Reshaping a minibinder against a DUF4142 domain protein

The target is a DUF4142 domain-containing protein from Acetobacteroides.

Target sequence: MKLPNLRSYALFLAVLLWAISASAGYSSIDRSGFYAAYTSASIDGINNFISKLENGSSSESKAFLGALLMRKSGLLNNKKEQLNLFKKGRMLLEKEIETSPNNAEFRFLRITIQEQAPKILGYNKNLEQDKKVLAKGFKDLNQETQKAILGYVQKSRLLKSTDLN

Starting binder sequence: MSRYQENLAELSPEEREEFLRELEEFLEDRGIDEDDLEEDDKEDVVILMWFDVFFNGGDPSSFSAQEIREALQ

This is the structural model for those sequences.
């Protein structure tokens, strides 16, 4: 009774701590807030979310920052700042995709930037592979991320809802 | 070969002709001589064309020649 109960508590506590870590989806990144900023035409909204990401060192923080910088660049009036910000954002996202090539969410972020880009930038080569990785990993994604992807499907020529089952 | 030249060569002949026409019009509308651009500048010009078409509705007056030259420095 006495000592076995203590061992049972230690095992239960260890499992609970592991479950808390796993369920914390410990990115700490608010997916709903991120995608609201990402799809907005509001520089202030984008800047607010950028400030939340700049102190993060995780792969997700860097990839999401890269995507937001590229979105922000399209809203700026200063051409040098637009170009520099787009290139910085592109470098951040590409680096995280290179490091984690099977991350379906990062591939989705790249699709949303590159699908409308002129072919001369060479982005058409990424779109089919990005679509394949996204389709394979879609069901494992955070539900808020899945919702954002399905929202994007409504306006995408590349992605169909049938690709994501 | 530069990234720009590799990408240009991979376009179909029709896509390449259309892109080169668009590039020529973009530069001509702004008084920029394409021969003054280095190869590294051409990718940057394409990015700026994309912003002009995608976000600004393709208004030639939105990008002055001085603003483009400063962006490329």
């Amino acid at each position: 009774m006495k000592l076995p109960n203590l061992r049972s508590y230690a095992l239960f506590l260890a499992v609970l701590l592991w479950a808390i870590s796993a369920s914390a989806g410990y990115s700490s990144i608010d997916r709903s807030g991120f995608y609201a900023a990402y799809t907005s035409a509001s520089i202030d909204g984008i800047n607010n979310f950028i400030s939340k990401l700049e102190n993060g060192s995780s792969s997700e923080s860097k990839a999401f920052l890269g995507a937001l910088l590229m979105r922000k660049s399209g809203l700026l009036n200063n051409k040098k700042e637009q170009l520099n910000l787009f290139k910085k954002g592109r470098m951040l996202l590409e680096k995280e995709i290179e490091t984690s090539p099977n991350n379906a969410e990062f591939r989705f972020l790249r699709i949303t930037i590159q699908e409308q880009a002129p072919k001369i930038l060479g982005y058409n080569k990424n779109l089919e592979q990005d679509k394949k990785v996204l389709a394979k990993g879609f069901k494992d994604l955070n539900q808020e991320t899945q919702k954002a992807i399905l929202g994007y499907v409504q306006k995408s020529r590349l992605l169909k809802s049938t690709d994501l089952n | 070969m530069s990234r720009y030249q590799e990408n240009l060569a991979e376009l179909s002949p029709e896509e390449r002709e259309e892109f080169l026409r668009e590039l020529e019009e973009f530069l001509e509308d702004r008084g920029i001589d394409e021969d003054d651009l280095e190869e590294d500048d051409k990718e940057d010009v394409v990015i700026l064309m994309w912003f002009d078409v995608f976000f600004n509705g393709g208004d030639p007056s939105s990008f002055s020649a001085q603003e483009i030259r400063e962006a490329l420095q």

All structures and binding outcomes here come from computation, and none has been measured.

Q: In the binder, N7 on helix 1 hydrogen-bonds to the backbone of target I120 and L121, and A71 on helix 4 rests against target K79 and K80. Could N7G+A71V give a tighter predicted hold?

A: No, the modelled hold stays similar, so the starting design remains the reference, the best so far. G7 loses the hydrogen bonds, while V71 also reaches target L83. The swaps may offset each other, or both may matter little.

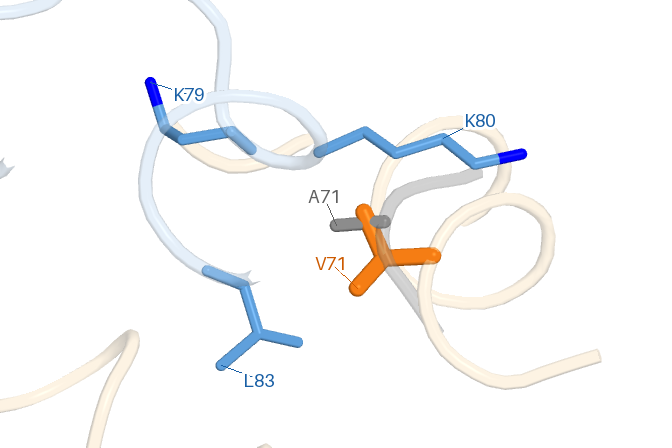
A71V beside target K79, K80 and L83, with the old side chain gray, the new one orange and target residues blue. Only one of the repeated predictions is pictured each time, with dashes for its possible hydrogen bonds; the text counts only contacts that most of the models share.

Q: Binder loop residue F63 lies against target K79, and E70 on helix 4 grazes target K80. In which direction does F63M+E70A push predicted binding?

A: Nowhere; it stays put, as does the reference. Both contacts persist, though binder N7 loses its hydrogen bond to target L121. Methionine can plausibly cover the lysine's hydrocarbon stem much as phenylalanine does.

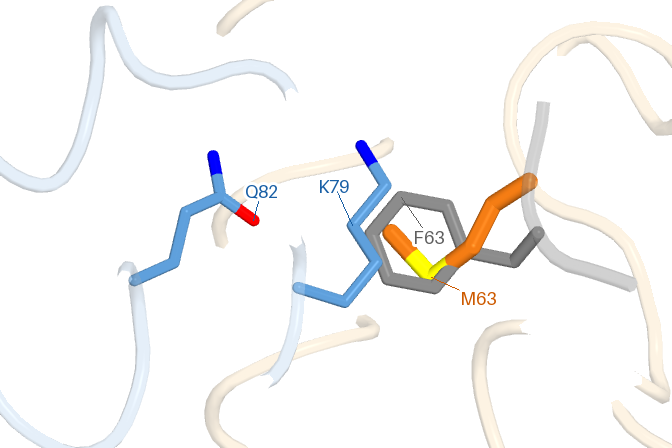
F63M with target K79 and Q82.

Q: E15, on binder helix 2, leans on target K119 and forms a salt bridge with it. Is E15A a predicted gain or loss?

A: Seemingly neither, and the reference stands. The bridge disappears and binder Y4 and N7 lose contact with target I120. However, binder E18 now meets I120 and binder R3 pairs with target E94, which may compensate.

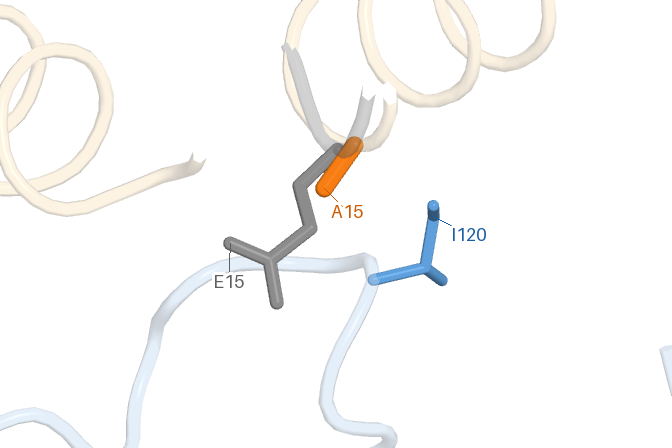
E15A near target I120, with the old binder laid onto the new pose.

Q: D44, on binder helix 3, touches target L83 and forms a salt bridge with target K87. Could D44G tighten the modelled hold?

A: No, the predicted hold is about the same, and the swap is dropped. Glycine gives up the bridge and only brushes L83. That charge pair appears dispensable, perhaps because water competes for both partners.

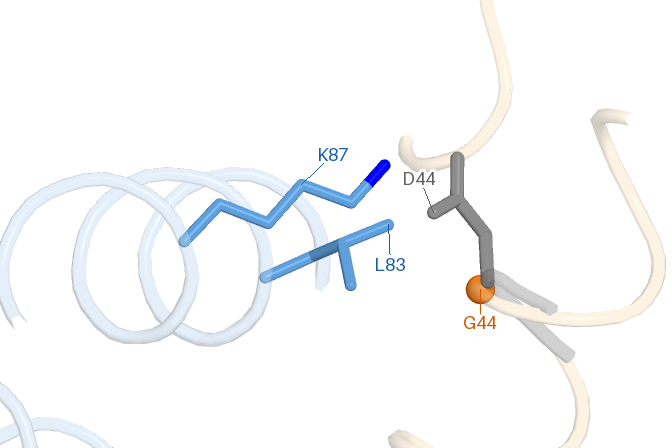
D44G with target L83 and K87.

Q: E34 sits in a binder loop, with no lasting target contact. Which way does E34P move computed binding?

A: Upward, and this mutant becomes the reference. P34 makes no steady contact either, but others shift: binder R3 pairs with target E94, and binder E22 meets target I120 as Y4 and N7 leave it. A similar shift accompanies E15A without benefit, so it is a weak explanation. Proline may instead help by stiffening the loop.

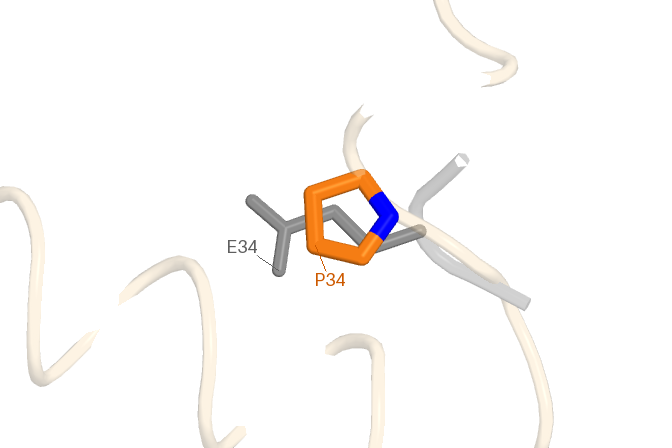
E34P, with no target residue close enough to draw.

Q: On binder helix 3, I47 nestles against target L83, F86 and K87, and M49 touches target L121. Would you call I47W+M49V a gain or a loss for predicted binding?

A: Seemingly a large loss, so the reference is kept. The mutant has no reliably modelled placement, leaving no contacts to interpret. Tryptophan may be too bulky for this central site, and valine favors helices less than methionine does, but neither swap can be singled out.

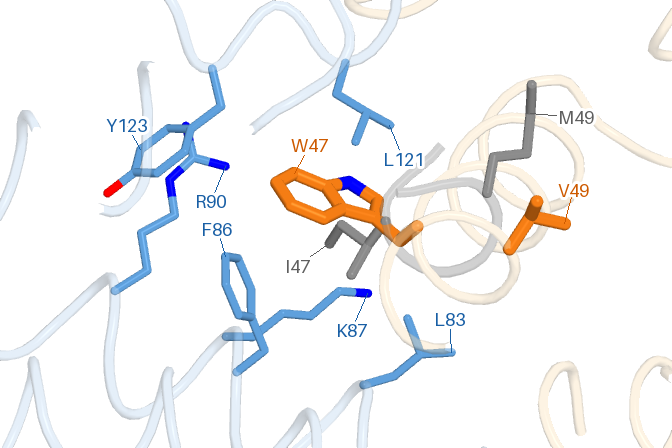
I47W+M49V with target L83, F86, K87, R90, L121 and Y123.

Q: Also on binder helix 3, E39 has no steady target partner, while F51 presses on target S73, Q82 and F86. Could E39D+F51L give a tighter computed hold?

A: Yes, the predicted hold is tighter, and both swaps enter the reference. L51 keeps Q82 and F86 but releases S73, and binder Y4 and N7 return to target I120. A smaller hydrophobic side chain may let the helix seat better, although D39 could contribute without touching the target.

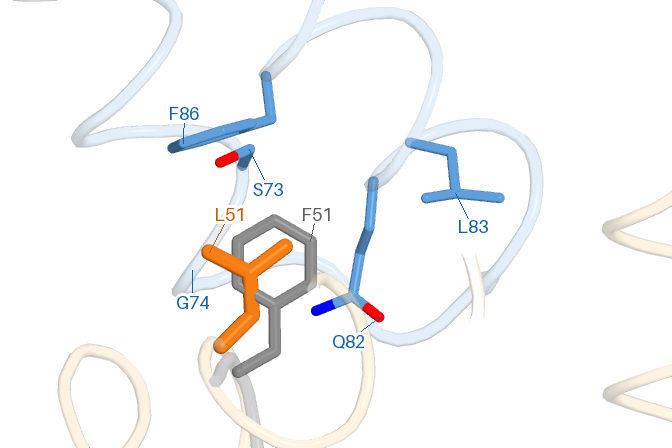
F51L with target S73, G74, Q82, L83 and F86.

Q: F54, further along binder helix 3, lies against target Q116. In which direction does F54V push predicted binding?

A: Upward, and V54 joins the reference. Valine scarcely reaches Q116 and no new contact appears, so the contacts do not explain the gain. Possibly the large ring fits awkwardly beside the polar glutamine.

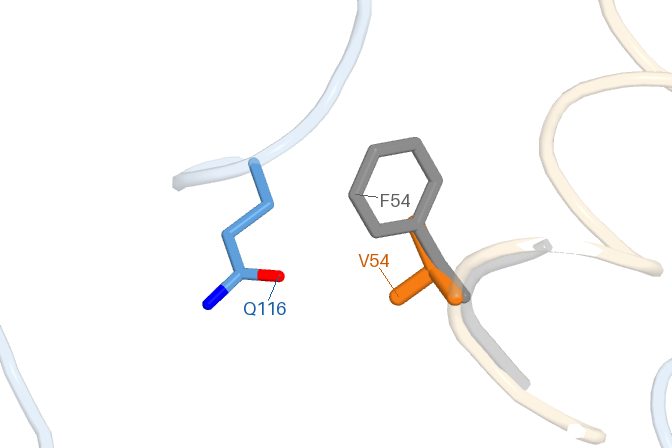
F54V beside target Q116.

Q: On binder helix 2, E15 forms its salt bridge with target K119, and F19 touches target I120. Is E15D+F19M a modelled gain or loss?

A: Seemingly a wash, leaving the reference unchanged. The shorter D15 keeps the bridge, and M19 touches target P118 as well as I120. Both swaps preserve the local chemistry, one acidic and one hydrophobic, which may be why little changes.

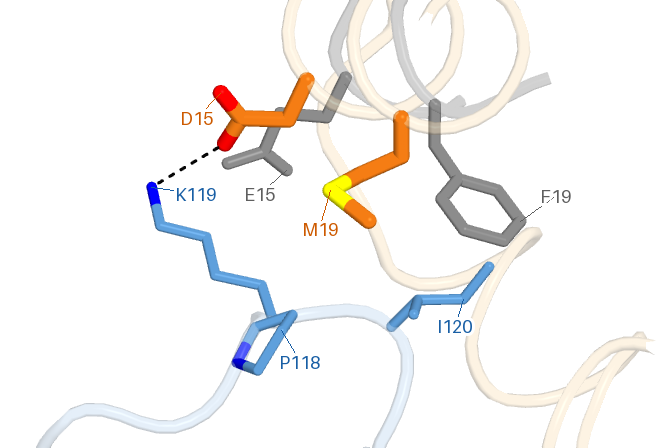
E15D+F19M with target P118, K119 and I120.

Q: A9 on binder helix 1 has no steady target contact, and D52 on helix 3 forms a salt bridge with target K79. Could A9E+D52F strengthen the predicted hold?

A: Yes, the computed hold is tighter, making this the new reference. Neither new residue touches the target consistently, and binder E67 takes over the pairing with K79. Phenylalanine might stabilize the binder itself, but the contacts leave the gain unexplained, and neither swap can claim it alone.

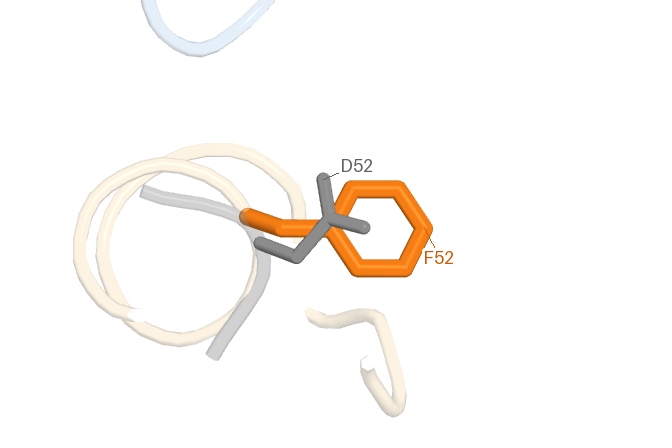
D52F, with the old binder laid onto the new pose and no target residue close enough to draw.

Q: E70, on binder helix 4, only skims target K80. Where does E70Y take predicted binding?

A: Downward, so the reference keeps E70. Tyrosine settles against K80, and binder A71 regains contact there, yet the extra packing does not pay. Lost negative charge is a doubtful cause, since the earlier mutant containing E70A holds level. The bulky ring may be the problem.

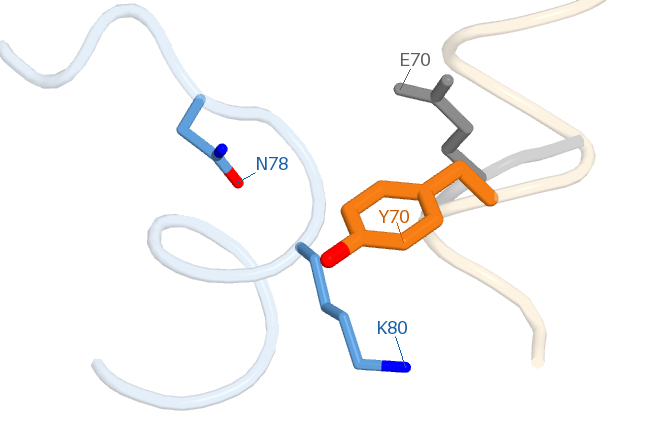
E70Y with target N78 and K80.

Q: On binder helix 3, E43 touches target L121, and F55 lies against target R71 and G74. Does E43Q+F55N count as a predicted gain or loss?

A: Seemingly a loss, and both swaps are set aside. Q43 hardly reaches L121, N55 keeps G74 but loses R71, and binder N56 loses its hydrogen bond to the G74 backbone. Small, polar asparagine probably covers this target helix poorly, though removing the charge at binder position 43 could also matter.

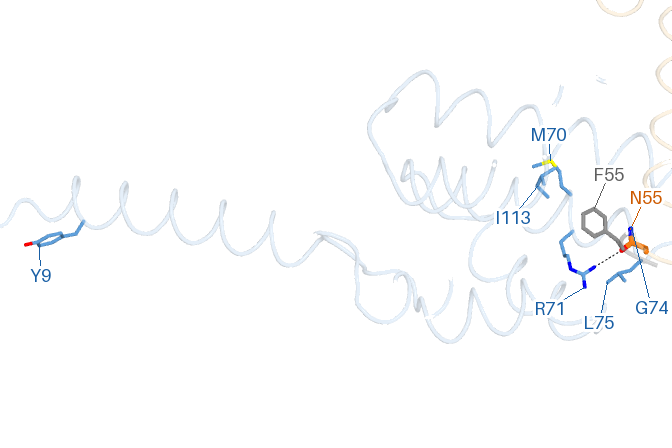
F55N with target Y9, M70, R71, G74, L75 and I113.

Q: Binder loop residue L11 rests on target K119, and L51 on helix 3 rests on target F86. Could L11F+L51V give a tighter modelled hold?

A: Yes, the predicted hold tightens, and the reference takes both swaps. F11 spans target K119 and I120, while V51 touches target G74 as well as F86. Binder F55 gains target M70 but leaves G74, where binder N56 now packs. The ring may cover more hydrophobic surface and valine may allow a closer approach, though their shares are unknown.

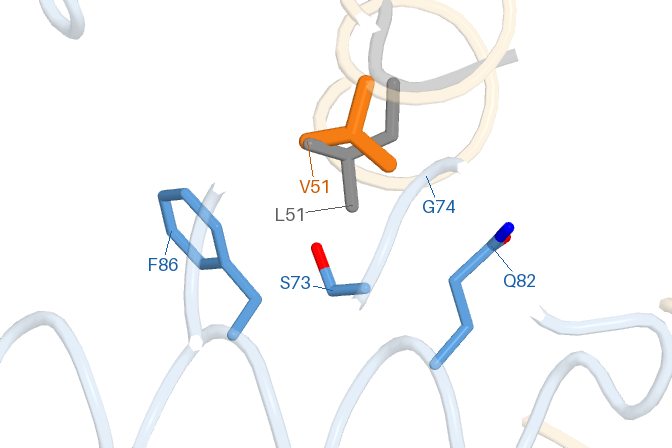
L51V with target S73, G74, Q82 and F86.

Q: Binder V51 touches target G74 and F86, while E67 on helix 4 now only grazes target K79. In which direction does V51L+E67Q push computed binding?

A: Downward, and the reference is retained. Q67 lies against K79, but L51 loses G74, binder F55 leaves target M70 and I113, and binder N56 stops packing on G74. This largely undoes the preceding rearrangement, suggesting that valine fits better, although the lost charge near K79 may share the blame.

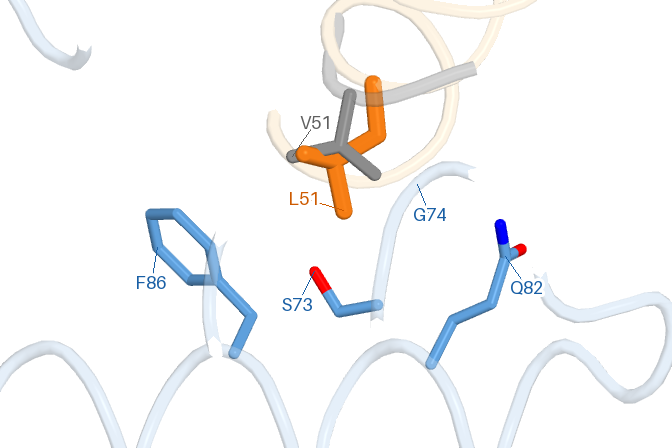
V51L with target S73, G74, Q82 and F86.

Q: In binder loop regions, F63 rests against target K79, and Q73 at the chain's end brushes target K80. Would you judge F63L+Q73L a predicted gain or loss?

A: Seemingly a large loss, so neither swap is kept. L63 still touches K79 and the L73 backbone hydrogen-bonds to K80, while binder V51 loses target G74. These changes hardly explain so steep a drop. Methionine is tolerated at position 63 in an earlier mutant, so a ring seems inessential; leucine's branched shape or a greasy chain end could be responsible.

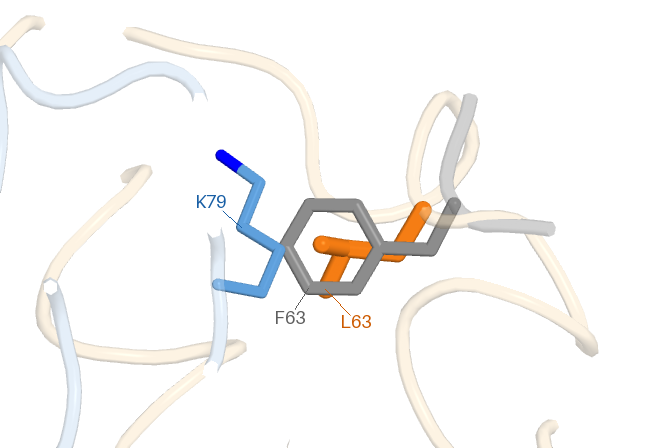
F63L beside target K79.

Q: Binder F11 spans target K119 and I120 from its loop. Could F11W tighten the predicted hold?

A: No, the modelled hold is far looser, and F11 stays. Tryptophan touches the same residues, but across the interface binder V51 loses target G74 and binder F55 moves onto it. The larger ring may tilt the binder out of its close fit.

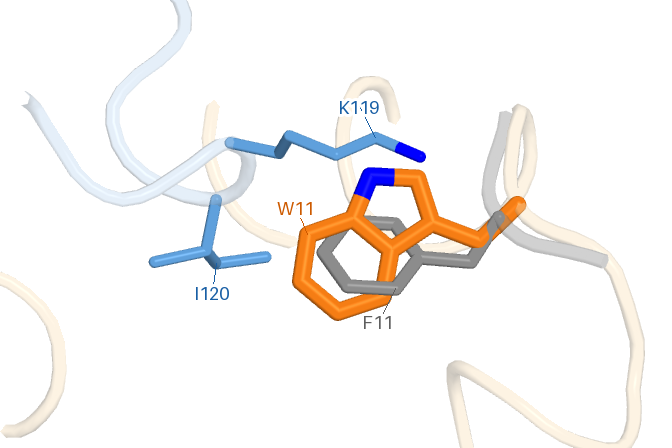
F11W with target K119 and I120.

The best design overall carries A9E+L11F+E34P+E39D+F51V+D52F+F54V. Its predicted binding is far better than the starting design's, and its interface is modelled with confidence.

Final binder sequence: MSRYQENLEEFSPEEREEFLRELEEFLEDRGIDPDDLEDDDKEDVVILMWVFVVFNGGDPSSFSAQEIREALQ

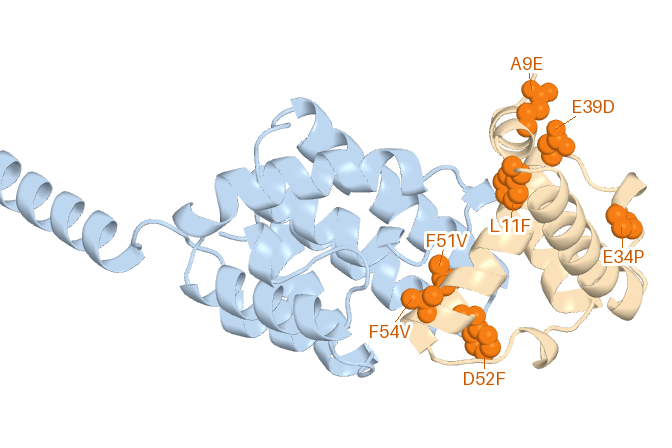
The whole final complex, with the target pale blue, the binder pale orange and side chains that differ from the start as orange spheres.

The predictions favor a closely fitted hydrophobic face on binder helix 3. Binder V46, I47, L48 and W50 together cover target L83, F86, I113, P118 and L121, with W50 making especially broad contact. Binder position 51 appears to want a small hydrophobe against target G74 and F86, and position 54 does better with valine than phenylalanine. Binder F55 supplies a ring against target M70, R71 and I113, while its neighbor N56 hydrogen-bonds to the G74 backbone.

Around target K119 and I120, the models favor hydrophobic cover from binder Y4, L8, F11 and F19, with phenylalanine clearly preferable to tryptophan at position 11. Binder F63 and A71 cover target K79 at the other edge. The salt bridges from binder E15 and D44 seem individually optional, and proline at loop position 34 helps from outside the interface.

The predictions warn against extra bulk at binder positions 11 and 70. Less certainly, because these swaps come paired with others, they disfavor tryptophan at 47, asparagine at 55, and leucines at 63 and 73. For this target, side chains of the right size appear to matter more than added contact.